User: The target is a tRNA methyltransferase from Bacillaceae.

Target sequence: MKLIQNMVNYKVNIITGAELFKYARQFNVKISREDAEKIADYVRGKQLDIFDDEARSKALKDIAKITSPLTAKEINRVFVLLAK

Starting nanobody, numbered sequentially along the chain: QVQLQESGGGLVQPGSSLRLSCAASGFNNPLATFHWVRQAPGKGPEWVSIIILFFGDTNYATSVKGRFSISRDNPSKTLYLQMNSLRPEDSAVYYCARSDSFKVDVDNPDGLDYRGQGTQVTVSS

Structure prediction before any mutation:
């Protein structure tokens, strides 16, 4: 059973921009509050599976478009850590 | 280094409450998940509850849902299991456990990375 992975994916799916900004600082990941809000709006309701490589890669491409390549690189550091 | 140490077990009457404590390491690891697992005599280990350190989110085995509550206190690096409405079938050695990966299978609690020595809970009429 993938209980823990399902709990993590659920949290990502409902994450707020304020939560994302807070978590990014805890991971020492530099993103703006504005970018955190854009990313949270993007992921909400998509049922993203961060443990699936293709889904993660697609999400990173989209995040780069809505924010910047630098922001997407920072988010990728978090995704890789969580998906270990 | 000491990983996990449980305390607070004892002999109680059915319907009673009891709070278990677990002094734990790993509170500086955002991937840590903390669990309670129990093992009754002659049975295999049964996963009871989880808290994900980073998010604070919790979940429970069906057999204890609504009666048990897992929590943590980050400053004291302590986990708790509040057990209410205790039943004789809750009698077991209770272990706190930690995994450092989100990819662990709770249906196989022997696969958790660290486990304490356990504390005995006996619910007897």
């Amino acid at each position: 059973m993938k209980l823990i992975q399902n709990m993590v994916n659920y949290k990502v799916n409902i994450i707020t921009g304020a939560e994302l900004f807070k978590y990014a600082r805890q991971f020492n990941v530099k993103i703006s509050r504005e970018d955190a809000e854009k990313i949270a709006d993007y992921v909400r309701g998509k049922q993203l599976d961060i443990f699936d490589d293709e889904a993660r890669s697609k999400a990173l491409k989209d995040i780069a478009k809505i924010t910047s390549p630098l922001t997407a690189k920072e988010i990728n550091r978090v995704f890789v850590l969580l998906a270990k | 280094q000491v990983q996990l140490q449980e305390s607070g077990g004892g002999l109680v009457q059915p319907g009673s409450s009891l709070r278990l404590s677990c002094a734990a390491s790993g509170f500086n690891n955002p991937l840590a998940t903390f669990h309670w697992v129990r093992q009754a005599p002659g049975k295999g280990p049964e996963w009871v509850s989880i808290i994900i350190l980073f998010f604070g989110d919790t979940n429970y085995a069906t057999s204890v849902k609504g009666r048990f509550s897992i929590s943590r206190d980050n400053p004291s690096k302590t986990l708790y299991l509040q057990m209410n409405s205790l039943r004789p079938e809750d009698s077991a050695v209770y272990y706190c456990a930690r995994s450092d990966s989100f990819k662990v299978d709770v249906d196989n609690p022997d696969g958790l990375d660290y486990r304490g020595q356990g504390t005995q809970v006996t619910v007897s009429s």

Expert: All structures and binding effects here are computed predictions, not measurements.

User: With the starting nanobody as the reference, is D57V plus V104I a gain-of-affinity pair?

Expert: No, predicted affinity drops, so the reference stays. In CDR2, V57 rests against target M7 and K11, which the aspartate only grazes. In CDR3, I104 meets target I4 as valine does, but binder D105 loses its hydrogen bond to the target's M1 backbone. This trial cannot separate the two substitutions.

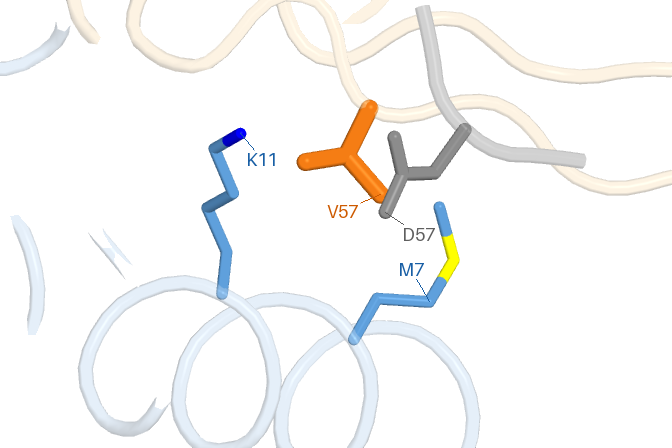
D57V beside target M7 and K11, with the old side chain gray, the new one orange and target residues blue. Throughout, dashed lines are the polar contacts of just the one model drawn; the text counts only contacts that most of the models share.

User: Is the variant with L31F and D107S better, worse, or the same as the reference?

Expert: About the same in the prediction, so neither is kept. Phenylalanine at 31 in CDR1 lies against target L81 and L82, as leucine does. In CDR3, S107 gives up the aspartate's contact with target M1. Both effects may be small, or they may cancel.

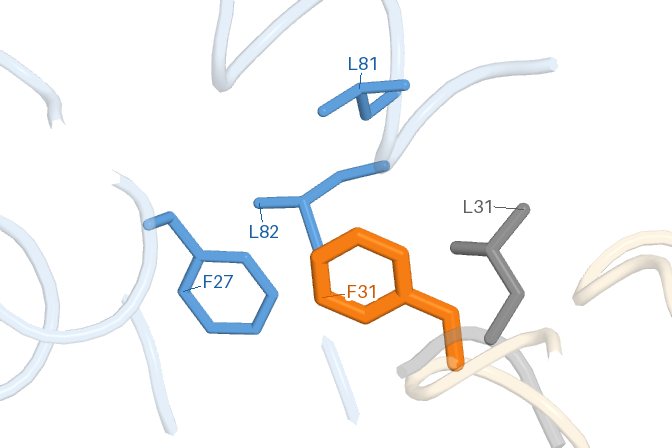
L31F with target F27, L81 and L82.

User: How would you describe the impact of D57L on binding?

Expert: Negligible, most likely, going by the model, and D57 stays. Leucine settles against target M7 and K11, which aspartate hardly reaches, but extra nonpolar contact here seems to bring no net benefit.

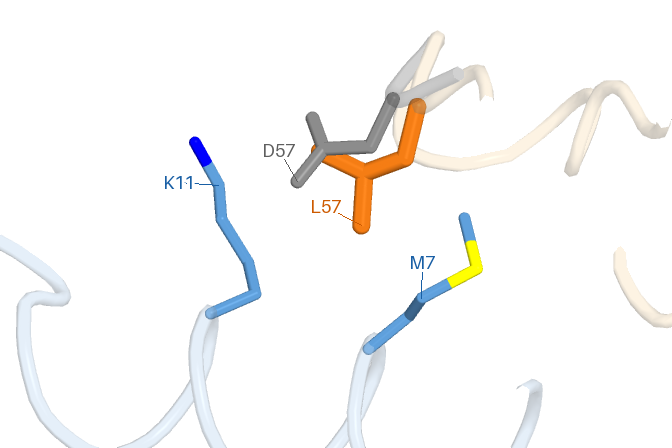
D57L with target M7 and K11.

User: If S101R were made, would you call the result a stronger or weaker binder?

Expert: Neither; it is predicted to be comparable, and S101 stays. This CDR3 serine hydrogen-bonds to the backbone of target K84, whereas arginine only brushes that residue. The bond therefore appears dispensable.

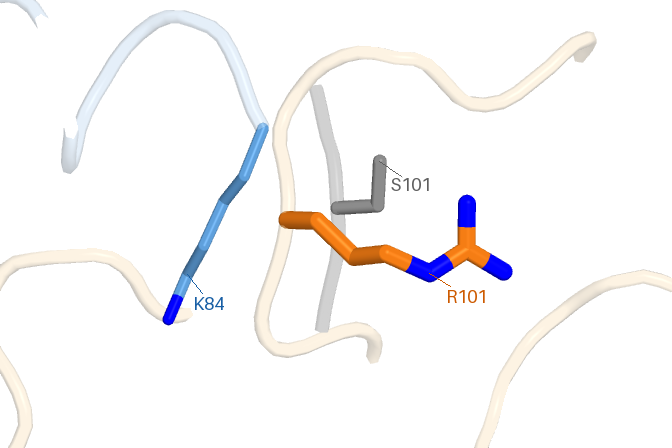
S101R beside target K84.

User: Is I50Y a gain-of-affinity substitution?

Expert: No, it sharply reduces predicted affinity and is dropped. I50 in CDR2 sits against I4 and M7 on a target helix. With tyrosine, no reliable binding arrangement emerges, so its contacts are unknown. A bulky ring with a polar tip may simply not fit this nonpolar spot.

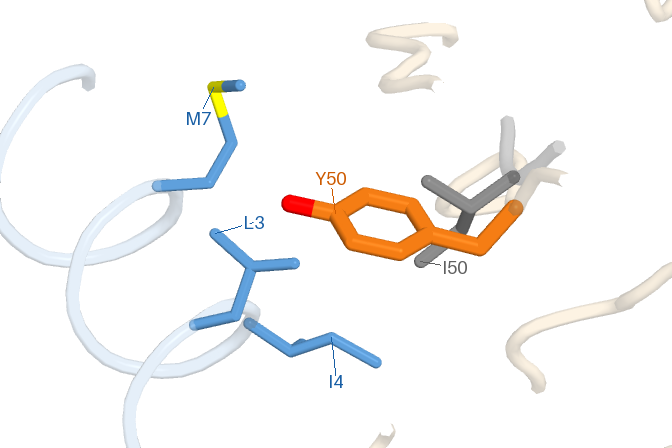
I50Y with target L3, I4 and M7.

User: Can you tell me whether K103Q with V106Y is better, worse, or the same as the reference?

Expert: Worse, as modelled, so neither CDR3 substitution is kept. K103 touches target K84 and hydrogen-bonds to the A83 backbone. Glutamine retains both, adding contact with target F51 and a bond to the K84 backbone. Y106 covers target L3 and I4, as valine does. These contacts do not explain the decline.

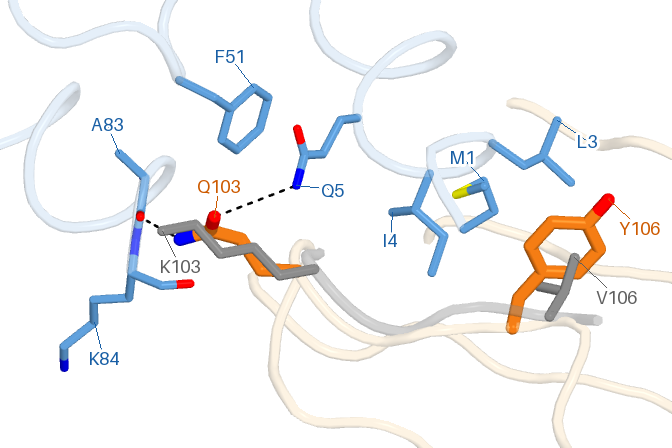
K103Q and V106Y with target L3, I4, F51, A83 and K84.

User: How would you describe the impact of F102L?

Expert: Most likely negative for predicted binding, so F102 stays. This CDR3 ring contacts a hydrophobic cluster of target I4, V8, F51 and L82. Leucine misses V8, and binder F54 also loses target Q26. Leucine has suitable chemistry but seems too small to span the cluster.

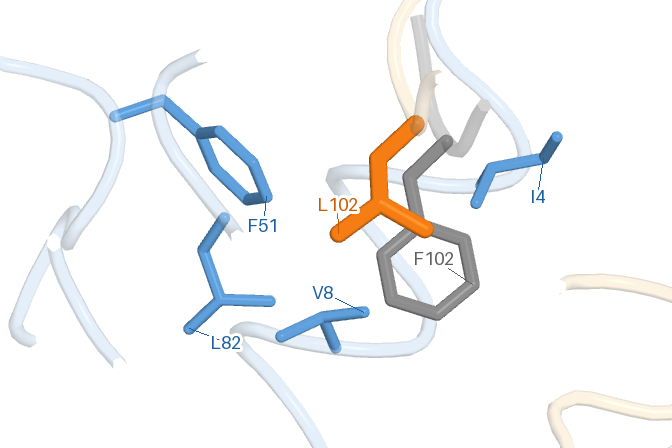
F102L with target I4, V8, F51 and L82.

User: Would K103N make a stronger or weaker binder?

Expert: Weaker, by prediction, and it is set aside. Asparagine loses lysine's bond to the target A83 backbone and only skims Q5 and K84, probably because it is too short. Binder D105 also loses its bond to target M1, and binder V106 its contact with target I4.

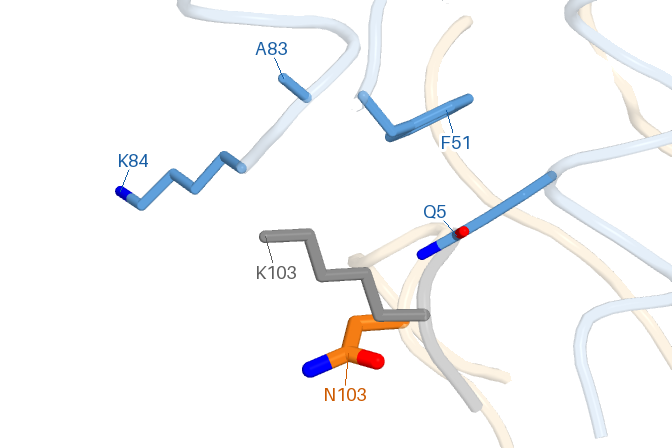
K103N with target Q5, F51, A83 and K84.

User: Do D57F and F102I together give a gain in affinity?

Expert: No, computed affinity falls steeply, and the reference stands. There, D57 lightly touches target M7 and K11, while F102 spans the hydrophobic cluster. The variant cannot be placed on the target with confidence. The F102L trial makes loss of the ring a plausible cause, but D57F may contribute.

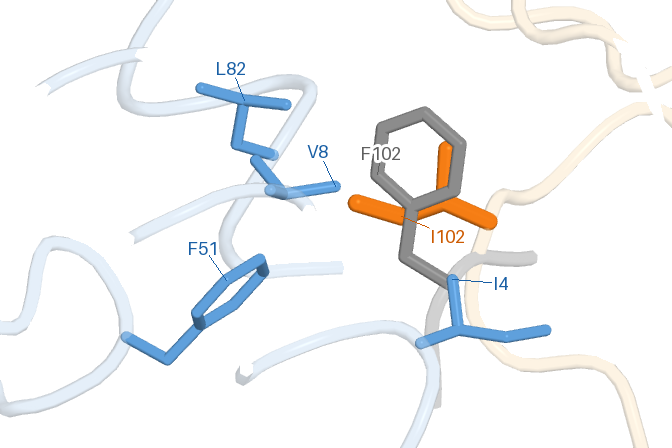
F102I with target I4, V8, F51 and L82.

User: Is the V104A variant better, worse, or the same as the reference?

Expert: Better, according to the prediction, and it becomes the new reference. Valine presses against target I4, while alanine scarcely reaches it, so added contact is not the explanation. Perhaps the smaller side chain lets the surrounding CDR3 loop settle more comfortably.

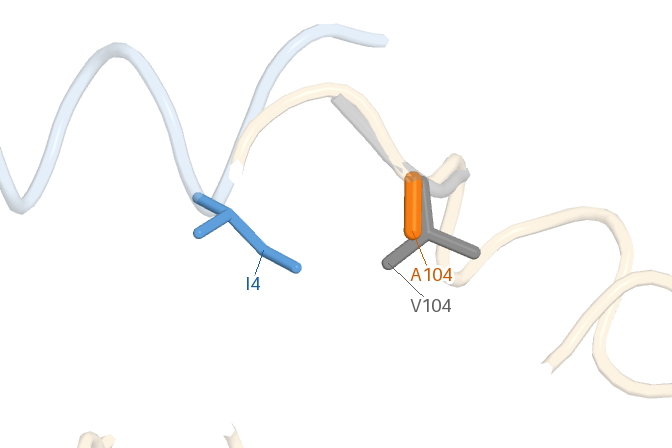
V104A beside target I4.

User: What impact does F102P have on binding?

Expert: A strongly negative one is expected, so it is dropped. Of the ring's four target partners, proline keeps only F51, and binder V106 loses target I4. Proline offers much less surface and may also distort the loop backbone.

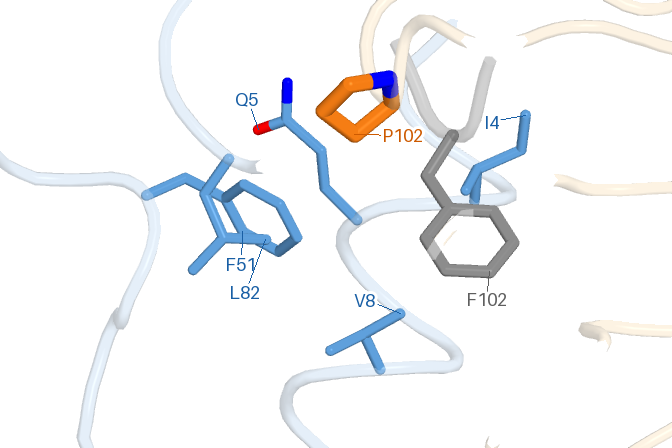
F102P with target I4, V8, F51 and L82.

User: If F102A and A104M were made, would the binder be stronger or weaker?

Expert: Much weaker in the model, and neither is kept. A102 retains target I4 and F51 but loses V8 and L82. M104 makes fuller contact with target I4 than alanine does, yet binder V106 loses that residue and binder K103 loses its bond to target A83. Bulk at 104 apparently cannot replace the ring.

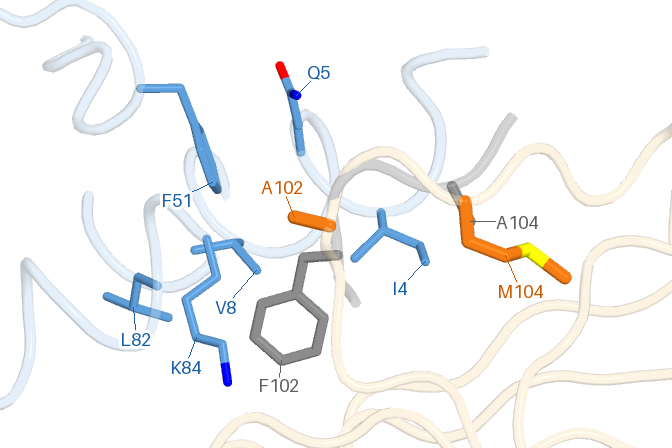
F102A and A104M with target I4, V8, F51 and L82.

User: Is K103D plus D107Q a gain-of-affinity pair?

Expert: No, predicted affinity is far lower, so the reference holds. In it, K103 contacts target F51 and K84 and bonds to the A83 backbone; aspartate merely grazes target Q5. Q107 loses target M1, and binder F54 loses target Q26. New interactions of binder F55 with target Y23 and binder D57 with target K11 do not compensate. Aspartate is short and cannot donate lysine's hydrogen bond, which may matter, though its effect is not isolated.

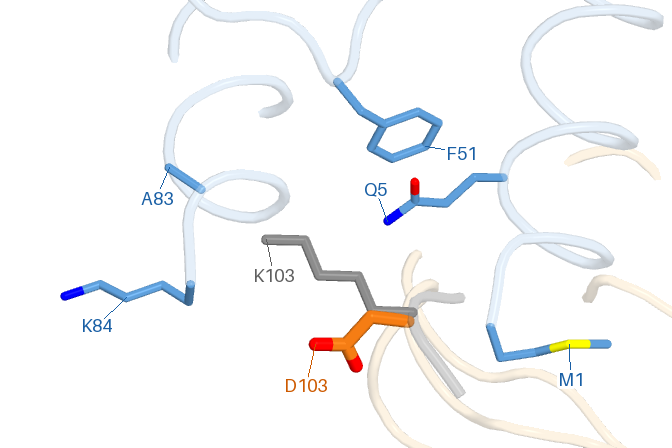
K103D with target Q5, F51, A83 and K84.

User: Is I50L better, worse, or the same for binding the target?

Expert: Much the same, as computed, so I50 stays. Leucine preserves the contacts with target I4 and M7, and binder N59 picks up target L3. Unlike tyrosine, an aliphatic side chain of similar size seems to be tolerated.

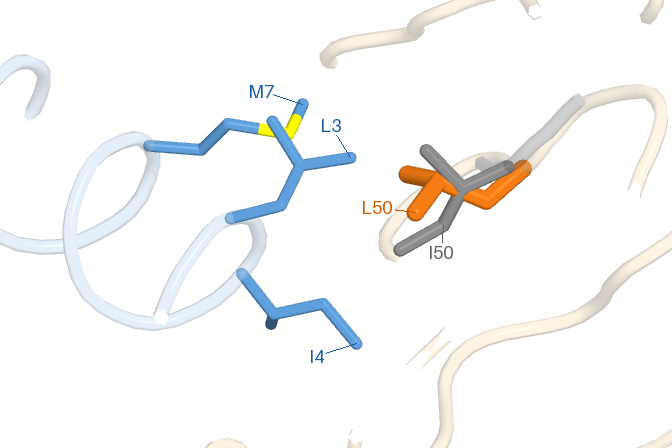
I50L with target L3, I4 and M7.

User: How would you describe the impact of F102S?

Expert: Very negative, the prediction suggests, and F102 remains. Serine keeps target F51 and forms hydrogen bonds to the L82 and K84 backbone, but gives up packing against I4, V8 and L82. Binder K103 loses its bond to target A83, and binder V106 loses target I4. Polar bonds seem a poor exchange for burying the ring.

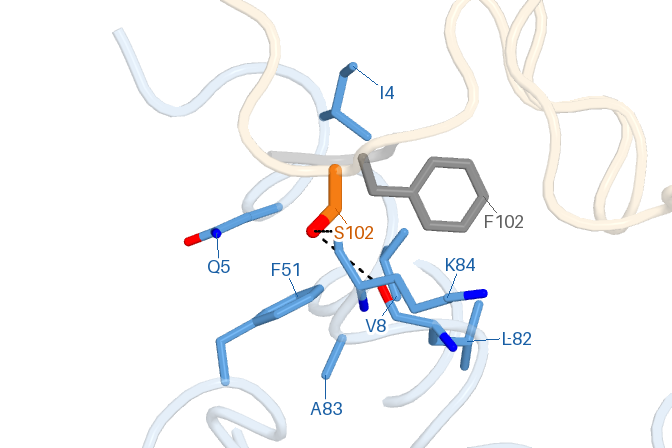
F102S with target I4, V8, F51, L82 and K84.

User: Would you call the L31I variant a stronger or weaker binder?

Expert: Stronger, as predicted, and L31I joins V104A in the reference. Both side chains contact target L81, L82 and K84, so the partners alone do not explain the gain. Isoleucine branches closer to the backbone and may fit this helix end better.

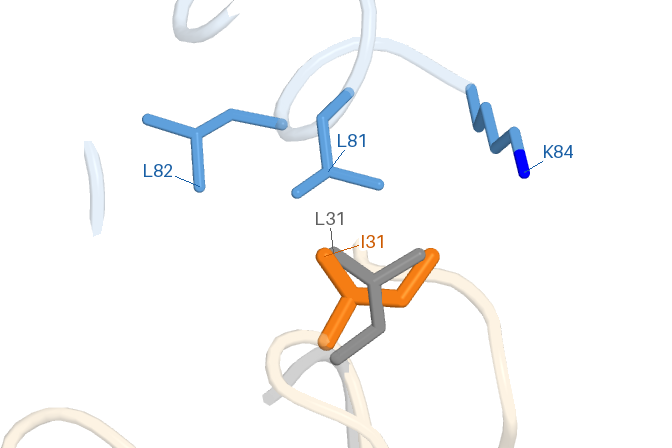
L31I with target L81, L82 and K84.

User: Is P30G a gain-of-affinity substitution?

Expert: No, it reduces modelled affinity and is not kept. P30 in CDR1 leans on target F27, whereas glycine makes no lasting contact. Losing that packing, and perhaps proline's stiffening of the loop, could account for the drop.

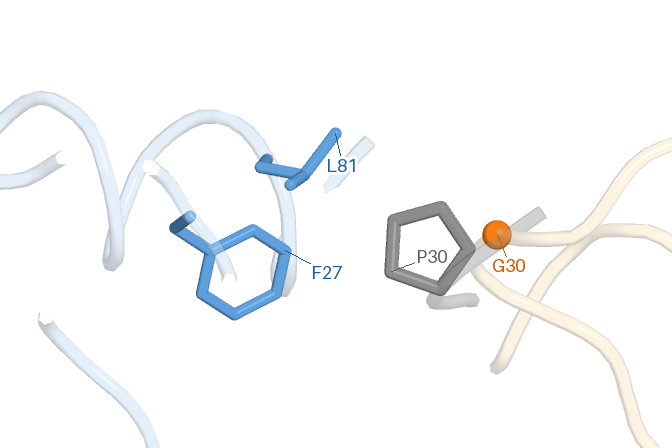
P30G with target F27 and L81.

User: Is I31F with N59F better, worse, or the same as the reference?

Expert: Far worse in the prediction, so both are dropped. F31 keeps target L81 and L82 but trades K84 for V78. In CDR2, F59 adds target L3 to asparagine's contact with M7. Binder I52, D57 and F102 gain interactions, while binder W47, I50 and F54 lose target L3, M7 and Q26, respectively. The rings may shift the interface, though neither can be blamed alone.

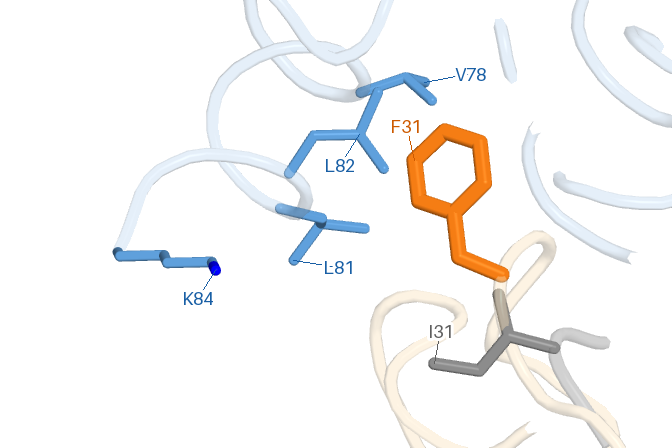
I31F with target V78, L81, L82 and K84.

User: How would you describe the combined impact of F54I and K103R?

Expert: Most likely positive for predicted binding, and both enter the reference. I54 in CDR2 keeps the ring's contacts with target Y23, Q26 and F27. R103 retains lysine's contact with target F51 and bond to A83, loses K84, and adds a hydrogen bond to the F51 backbone. Arginine's extra donors may help despite the like charge of target R56 nearby, but this trial cannot divide the credit.

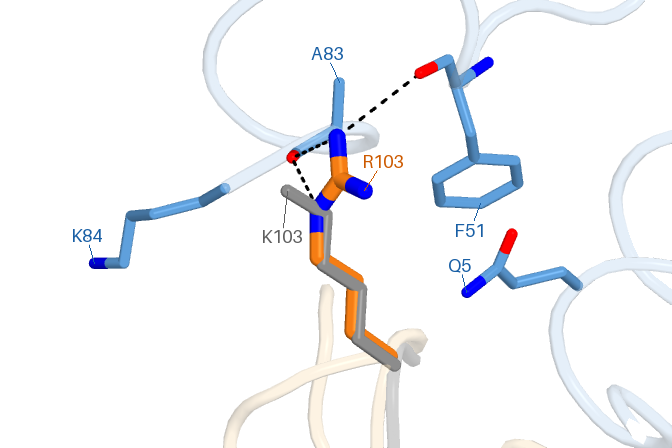
K103R with target Q5, F51, A83 and K84.

User: Which design is best overall?

Expert: The one carrying L31I, F54I, K103R and V104A. It is predicted to bind far better than the start, with a confidently modelled interface.

Its sequence: QVQLQESGGGLVQPGSSLRLSCAASGFNNPIATFHWVRQAPGKGPEWVSIIILIFGDTNYATSVKGRFSISRDNPSKTLYLQMNSLRPEDSAVYYCARSDSFRADVDNPDGLDYRGQGTQVTVSS

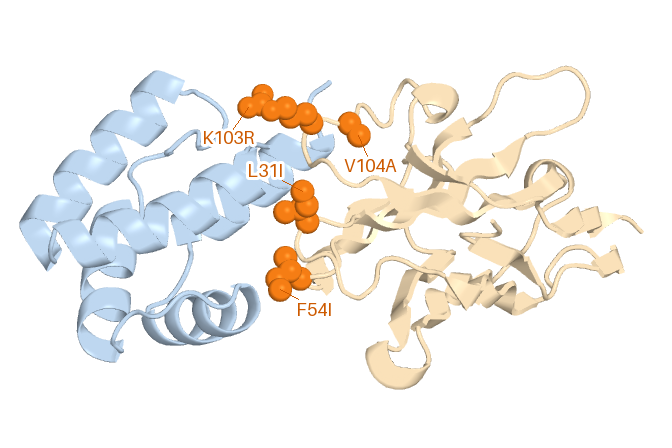
The whole final complex, with the target pale blue, the binder pale orange and side chains that differ from the start as orange spheres.

User: What does this target want from a binder?

Expert: The predictions favor a closely fitted, mostly hydrophobic interface. The clearest requirement is phenylalanine at binder 102, against target I4, V8, F51 and L82. They also favor isoleucine or leucine at 50 against target I4 and M7, isoleucine at 31 against target L81 and L82, proline at 30 against target F27, and a small alanine at 104.

At 103, they favor a long, positively charged hydrogen-bond donor that reaches the target backbone. In the best design this is arginine, accompanied by I54 against target Y23, Q26 and F27. Binder W47, I52, F55, N59 and V106 add further packing, though none is varied alone.

The predictions argue against shrinking 102, shortening 103, or placing tyrosine at 50, glycine at 30, or rings at both 31 and 59. Extra contacts alone, as at 57, do not ensure better predicted binding.